Swapping residues in an antibody against a DUF3006 protein

The target is a DUF3006 domain-containing protein from Bacillaceae: MLFNDKPCGNYTIDRIEGAIAVLLYREDTSKEINLPCTMLPVDAVEGSLLELSLDNQDHVQIKLFLEETESARKSVEALLQKLRG

The starting antibody Fv, with heavy (HC) and light (LC) chains each numbered sequentially: VH: EVKLQESGAELVKPGASVKLSCKASGYTFTDYVMDWVKQRPGQGLEWIGNIYPKINHVNYNEKFKNKATLTVDTSSSTAYMQLSSLTSDDSAVYYCARLDFSITDDSSYLTKFWGQGTSVTVSS VL: DIVMTQSQKFMSTSVGDRVSITCKASQNIEDALSWYQQKPGKSPKPLIYWASTRFTGVPDRFTGSRSGTDFTLTISNVQSEDLADYFCEQLYRAPVTFGAGTKLELK

All structures and binding outcomes here are computed predictions, not laboratory measurements.

1. Problem: HC Ser108, in CDR-H3, grazes target Ile20. What does Ser108Thr do? Solution: The swap is predicted to be neutral, and the starting design remains the baseline. Threonine also only grazes Ile20, so its extra methyl apparently finds little to bury.

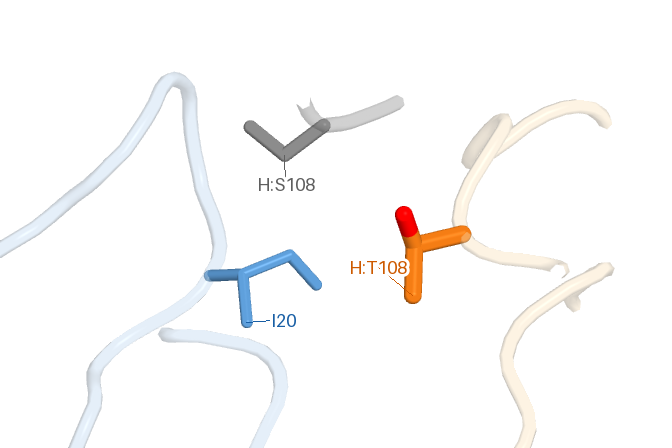
HC Ser108Thr near target Ile20, with the old binder laid onto the new pose; old side chains are gray, new ones orange and target residues blue. These views use one predicted model apiece and draw its polar contacts as dashes; the text counts only contacts that most of the models share.

2. Problem: In CDR-H2, HC Tyr52 rests against target Leu35 and Met39, while HC Asn56 contacts target His59 and hydrogen-bonds to Val60, backbone to backbone. How do Tyr52Phe and Asn56Glu fare together? Solution: Predicted affinity decreases, and the baseline stays. The mutant cannot be placed reliably, so contacts cannot tell us whether the lost hydroxyl or the added charge matters.

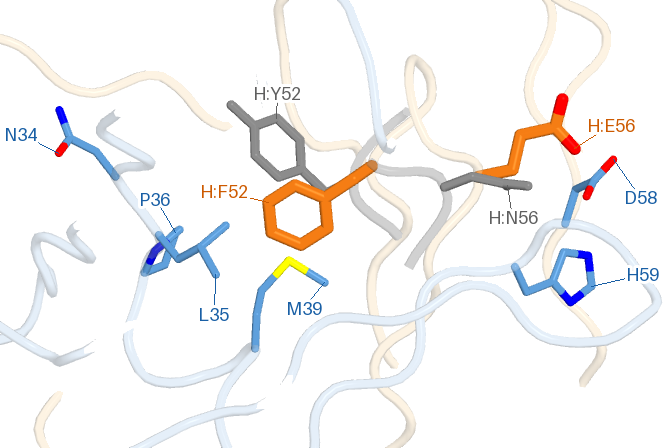
HC Tyr52Phe and Asn56Glu, laid onto the earlier pose, near target Leu35, Met39, Asp58 and His59.

3. Problem: HC His57, in CDR-H2, hydrogen-bonds to the backbone of target Met39 and Val60 and lies against both and Ile62. What follows from His57Ile? Solution: Predicted affinity increases, making this the baseline. Isoleucine gives up the hydrogen bonds but nestles among target Leu35, Met39, Val60 and Ile62. These side chains are all hydrophobic, so a branched hydrocarbon probably suits them better than a polar ring.

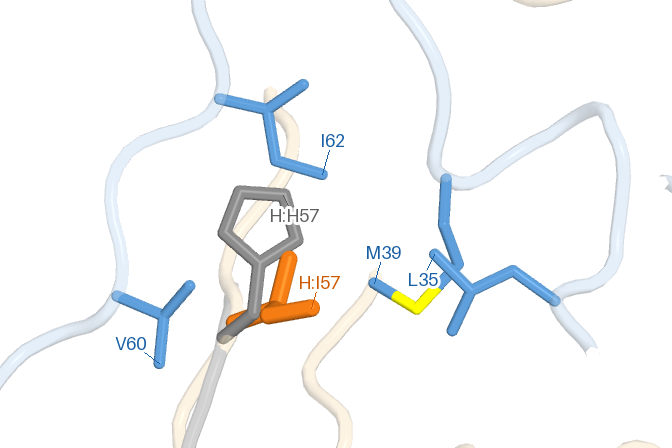
HC His57Ile among target Leu35, Met39, Val60 and Ile62.

4. Problem: In CDR-H3, HC Ile103 brushes target Asn34, and HC Asp106 has no lasting target contact. What happens with Ile103Lys and Asp106Gly? Solution: The pair is predicted to be beneficial and joins the baseline. Lys103 skims target Ile20 and Gly106 makes no steady contact, which explains little. Both swaps make the loop more positive, which may help near target Glu17.

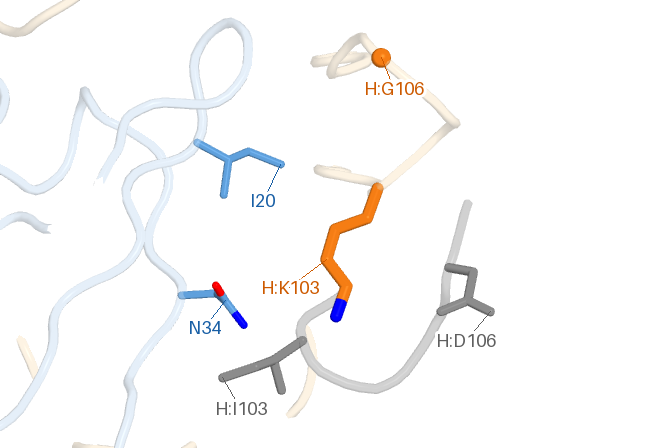
HC Ile103Lys and Asp106Gly near target Ile20 and Asn34, with the old binder laid onto the new pose.

5. Problem: HC Leu99 and Phe101, in CDR-H3, both press against target Pro36, and Phe101 also meets Ile20. What is the effect of Leu99Trp with Phe101Met? Solution: Predicted affinity decreases sharply, so both are dropped. No dependable pose emerges. Tryptophan may crowd the proline, or methionine may poorly replace the flat ring.

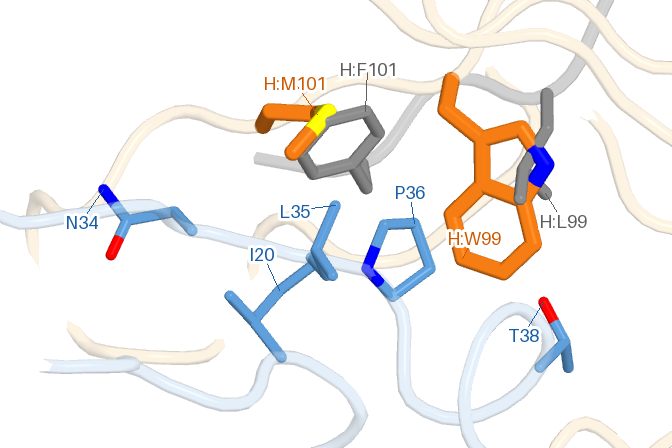
HC Leu99Trp and Phe101Met near target Ile20, Leu35 and Pro36.

6. Problem: HC Tyr52 covers target Leu35 and Met39, and HC Ser102, in CDR-H3, grazes target Ile20. How about Tyr52Glu with Ser102Tyr? Solution: This mutant is predicted to be deleterious and is set aside. Glu52 keeps Met39 but loses Leu35, and Tyr102 finds no steady partner. HC Asn50 loses its hydrogen bond to target Thr38, although HC Ser108 gains backbone bonds elsewhere. A carboxylate plausibly fits this hydrophobic patch poorly.

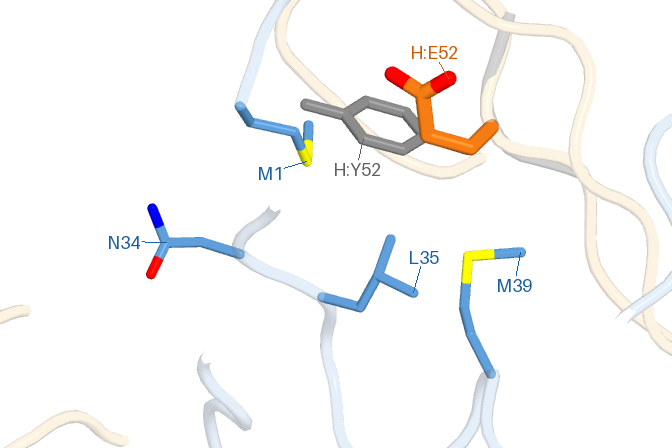
HC Tyr52Glu near target Leu35 and Met39.

7. Problem: HC Val58, in CDR-H2, leans on target His59, while HC Ser102 skims target Ile20. What do Val58Thr and Ser102Asp bring? Solution: Predicted affinity is essentially unchanged, as is the baseline. Thr58 lightly touches target Met39, His59, Val60 and Gln61, and Asp102 holds no contact. Threonine's resemblance to valine in shape may explain the tolerance.

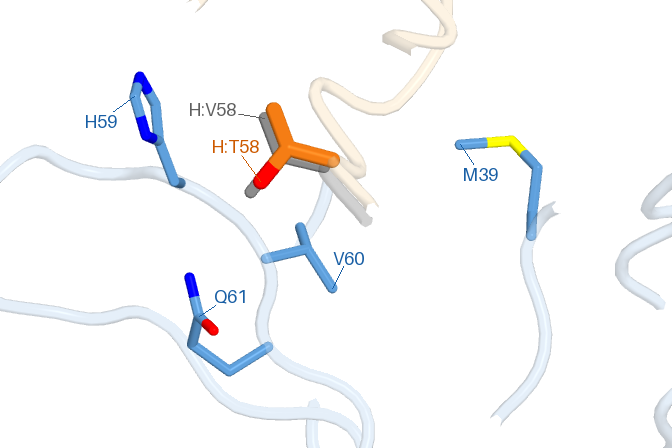
HC Val58Thr near target Met39, His59, Val60 and Gln61.

8. Problem: In CDR-H2, HC Asn56 contacts target His59 and hydrogen-bonds to the backbone of Asp58 and Val60. HC Asn59 lies against target Met39 and bonds to the backbone of Thr38 and Leu40. What do Asn56Ser and Asn59Asp do? Solution: A large decrease in predicted affinity leaves the baseline in place. Ser56 retains only the Val60 backbone bond, Asp59 merely brushes its neighbours, and HC Asn50 loses its Thr38 bond. The amides probably matter: serine is shorter, and aspartate's side chain cannot donate to backbone carbonyls.

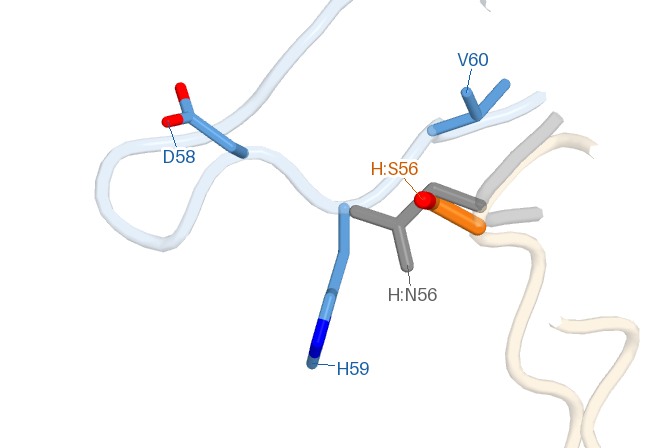
HC Asn56Ser near target Asp58, His59 and Val60.

9. Problem: HC Tyr52 sits against target Leu35 and Met39, and HC Leu110, in CDR-H3, grazes target Ala19. Where do Tyr52Trp and Leu110Thr lead? Solution: Predicted affinity decreases, and neither is kept. Both new residues touch the same partners as the old ones, so the contacts leave this result unexplained.

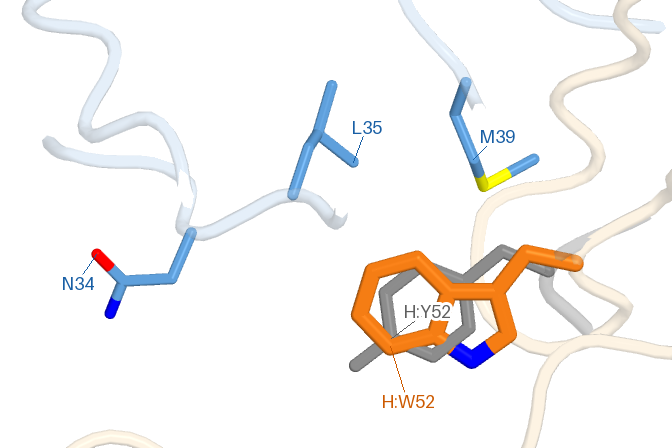
HC Tyr52Trp near target Leu35 and Met39.

10. Problem: HC Ile51, in CDR-H2, just reaches target Met39, and HC Tyr109, in CDR-H3, has no steady target contact. What comes of Ile51His with Tyr109Ser? Solution: The mutant becomes the baseline, as predicted affinity increases. His51 still only brushes Met39, and Ser109 has no regular partner. With contacts unchanged, an effect on loop shape is one possibility.

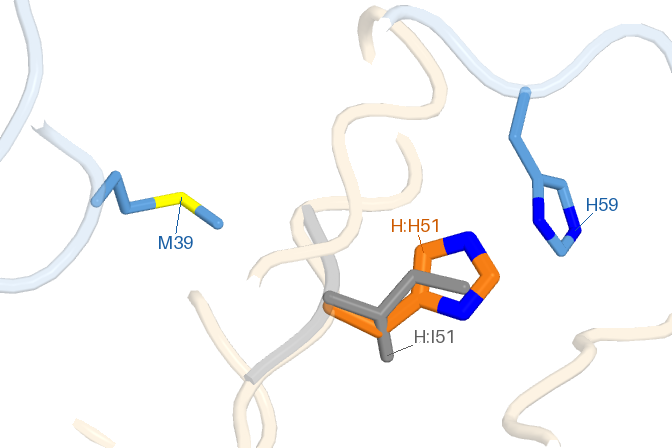
HC Ile51His near target Met39 and His59.

11. Problem: HC His51 lightly touches target Met39. How does His51Arg compare? Solution: The swap is predicted to be deleterious, so histidine stays. Arginine gains a hydrogen bond to target His59, while HC Ile55 picks up target Leu35 and HC Lys54 leaves target Phe3. The long, charged side chain may disturb the loop more than its new bond repays.

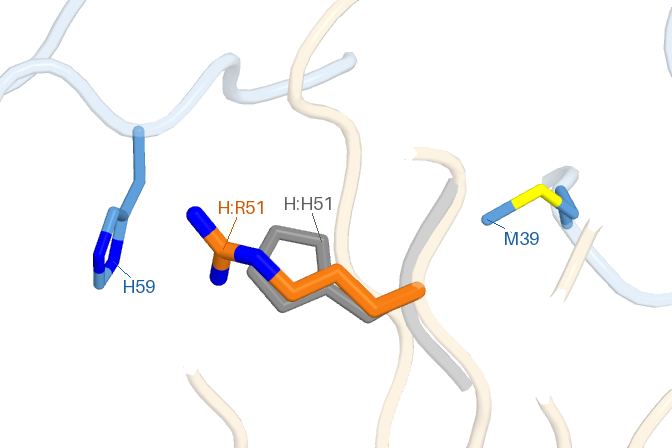
HC His51Arg near target Met39 and His59.

12. Problem: HC Leu110 skims target Gly18 and Ala19, and LC Arg93, in CDR-L3, hydrogen-bonds to the backbone of target Val42. What about HC Leu110Ile with LC Arg93Lys? Solution: Predicted affinity decreases, and the baseline holds. Ile110 now rests on target Ala19 and Ile20, and Lys93 keeps the bond and leans on Val42. However, HC Phe101 loses target Leu35 and HC Ser108 loses its packing with Gly18, suggesting that local gains unsettle CDR-H3.

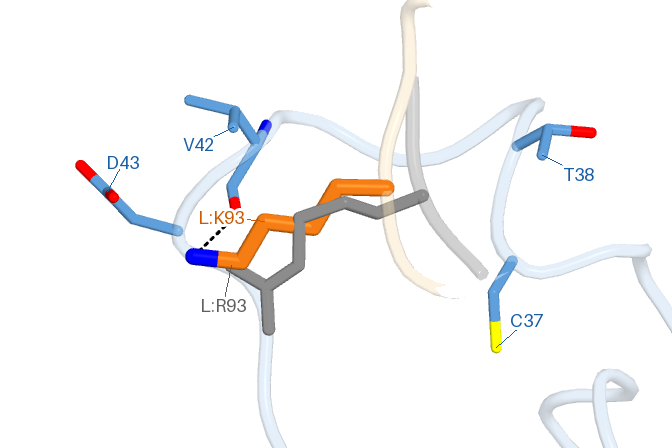
LC Arg93Lys near target Cys37, Thr38, Val42 and Asp43.

13. Problem: HC Lys54, in CDR-H2, lies along target Phe3, and LC Ala94, in CDR-L3, sits against target Thr38. What results from HC Lys54Val with LC Ala94Val? Solution: The pair is predicted to be strongly deleterious and is discarded. Val54 keeps Phe3, but Val94 trades Thr38 for target Val42. HC Val33 loses target Pro36, and HC Lys103 loses both Ile20 and the salt bridge it makes to target Glu17 in the baseline. Extra bulk beside Thr38 may shift the whole interface.

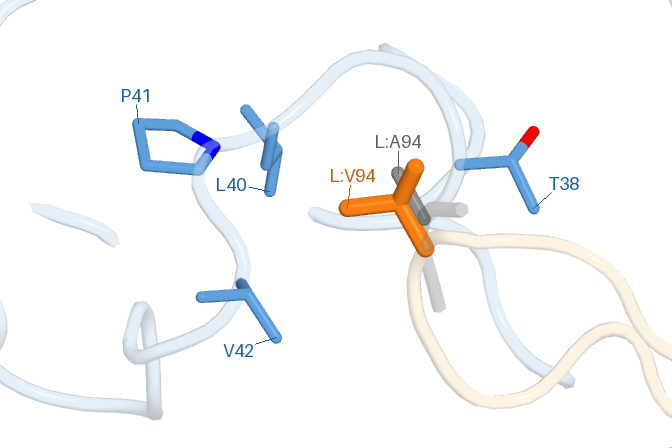
LC Ala94Val near target Thr38, Leu40, Pro41 and Val42.

14. Problem: LC Ala32, in CDR-L1, brushes target Ala19, and LC Arg93 bonds to the backbone of target Val42. How do Ala32Met and Arg93Tyr perform? Solution: Predicted affinity decreases steeply, so the baseline is retained. Met32 reaches target Gly18 and Ala19, but Tyr93 gives up the bond and only grazes target Thr38. HC Asn50 and Ser108 lose backbone bonds to target Thr38 and Gly18, respectively. The added packing seems poor compensation for these polar contacts.

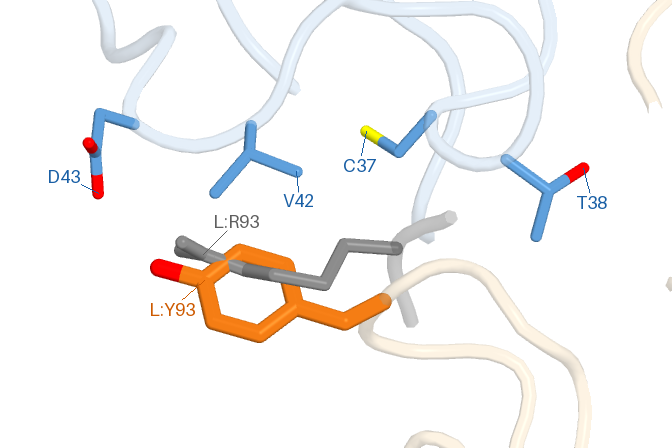
LC Arg93Tyr near target Cys37, Thr38, Val42 and Asp43.

15. Problem: HC Ile55, in CDR-H2, contacts target Phe3, while HC Ser108 touches target Gly18 and bonds to its backbone. What do Ile55Leu and Ser108Ile do? Solution: Predicted affinity increases, and both enter the baseline. Leu55 exchanges Phe3 for target Met1, Pro7 and Ile33, and Ile108 stays against Gly18 without the bond. HC Phe101 gains target Asn34, while HC Lys54 leaves Phe3. Broader hydrophobic contact is a likely reason, though neither swap is tested alone.

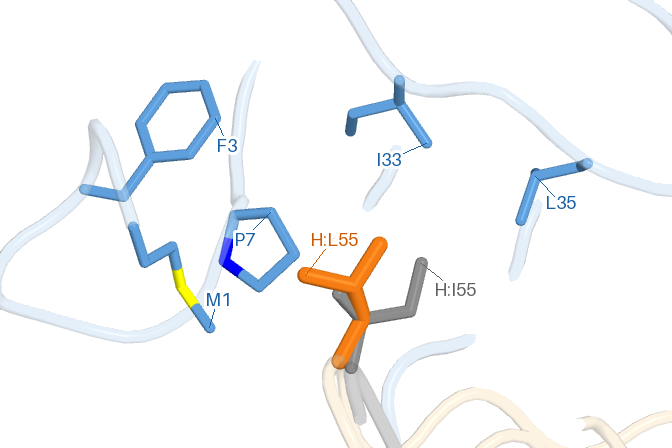
HC Ile55Leu near target Met1, Phe3, Pro7, Ile33 and Leu35.

The best design carries HC Ile51His, Ile55Leu, His57Ile, Ile103Lys, Asp106Gly, Ser108Ile and Tyr109Ser. Its predicted affinity is far above that of the start, and its interface is modelled with confidence: VH: EVKLQESGAELVKPGASVKLSCKASGYTFTDYVMDWVKQRPGQGLEWIGNHYPKLNIVNYNEKFKNKATLTVDTSSSTAYMQLSSLTSDDSAVYYCARLDFSKTDGSISLTKFWGQGTSVTVSS VL: DIVMTQSQKFMSTSVGDRVSITCKASQNIEDALSWYQQKPGKSPKPLIYWASTRFTGVPDRFTGSRSGTDFTLTISNVQSEDLADYFCEQLYRAPVTFGAGTKLELK

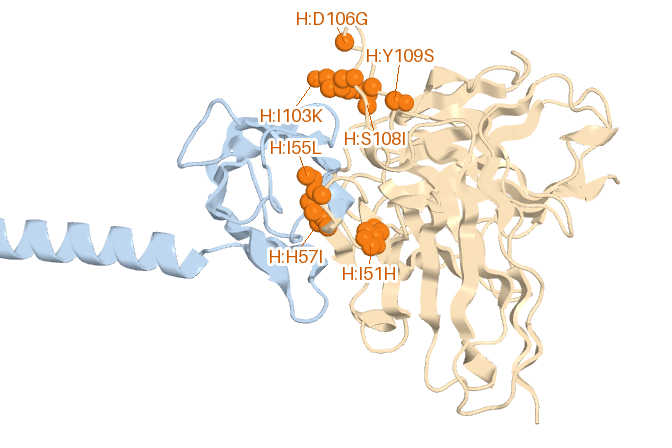
The final complex, with the target pale blue, the binder pale orange and side chains that differ from the start as orange spheres.

What does this target want? The predictions favor hydrophobic side chains over its nonpolar surface. The clearest case is isoleucine at HC 57, against target Leu35, Met39, Val60 and Ile62. Paired swaps also support HC Tyr52 over target Leu35 and Met39, HC Leu99 and Phe101 at target Pro36, and HC Leu55 near target Met1, Pro7 and Ile33.

Around this core, the predictions favor amides at HC 50, 56 and 59 for hydrogen bonds to target Thr38 and the Asp58 backbone. They also favor HC Lys103 near target Glu17, a small LC Ala94 beside target Thr38, and LC Arg93 by target Val42.

The models argue against arginine at HC 51 and, less certainly because the swaps come in pairs, against acids at HC 52, 56 and 59 or extra bulk at HC 99, LC 32 and LC 94. A new contact is worth judging by what the rest of the interface gives up for it.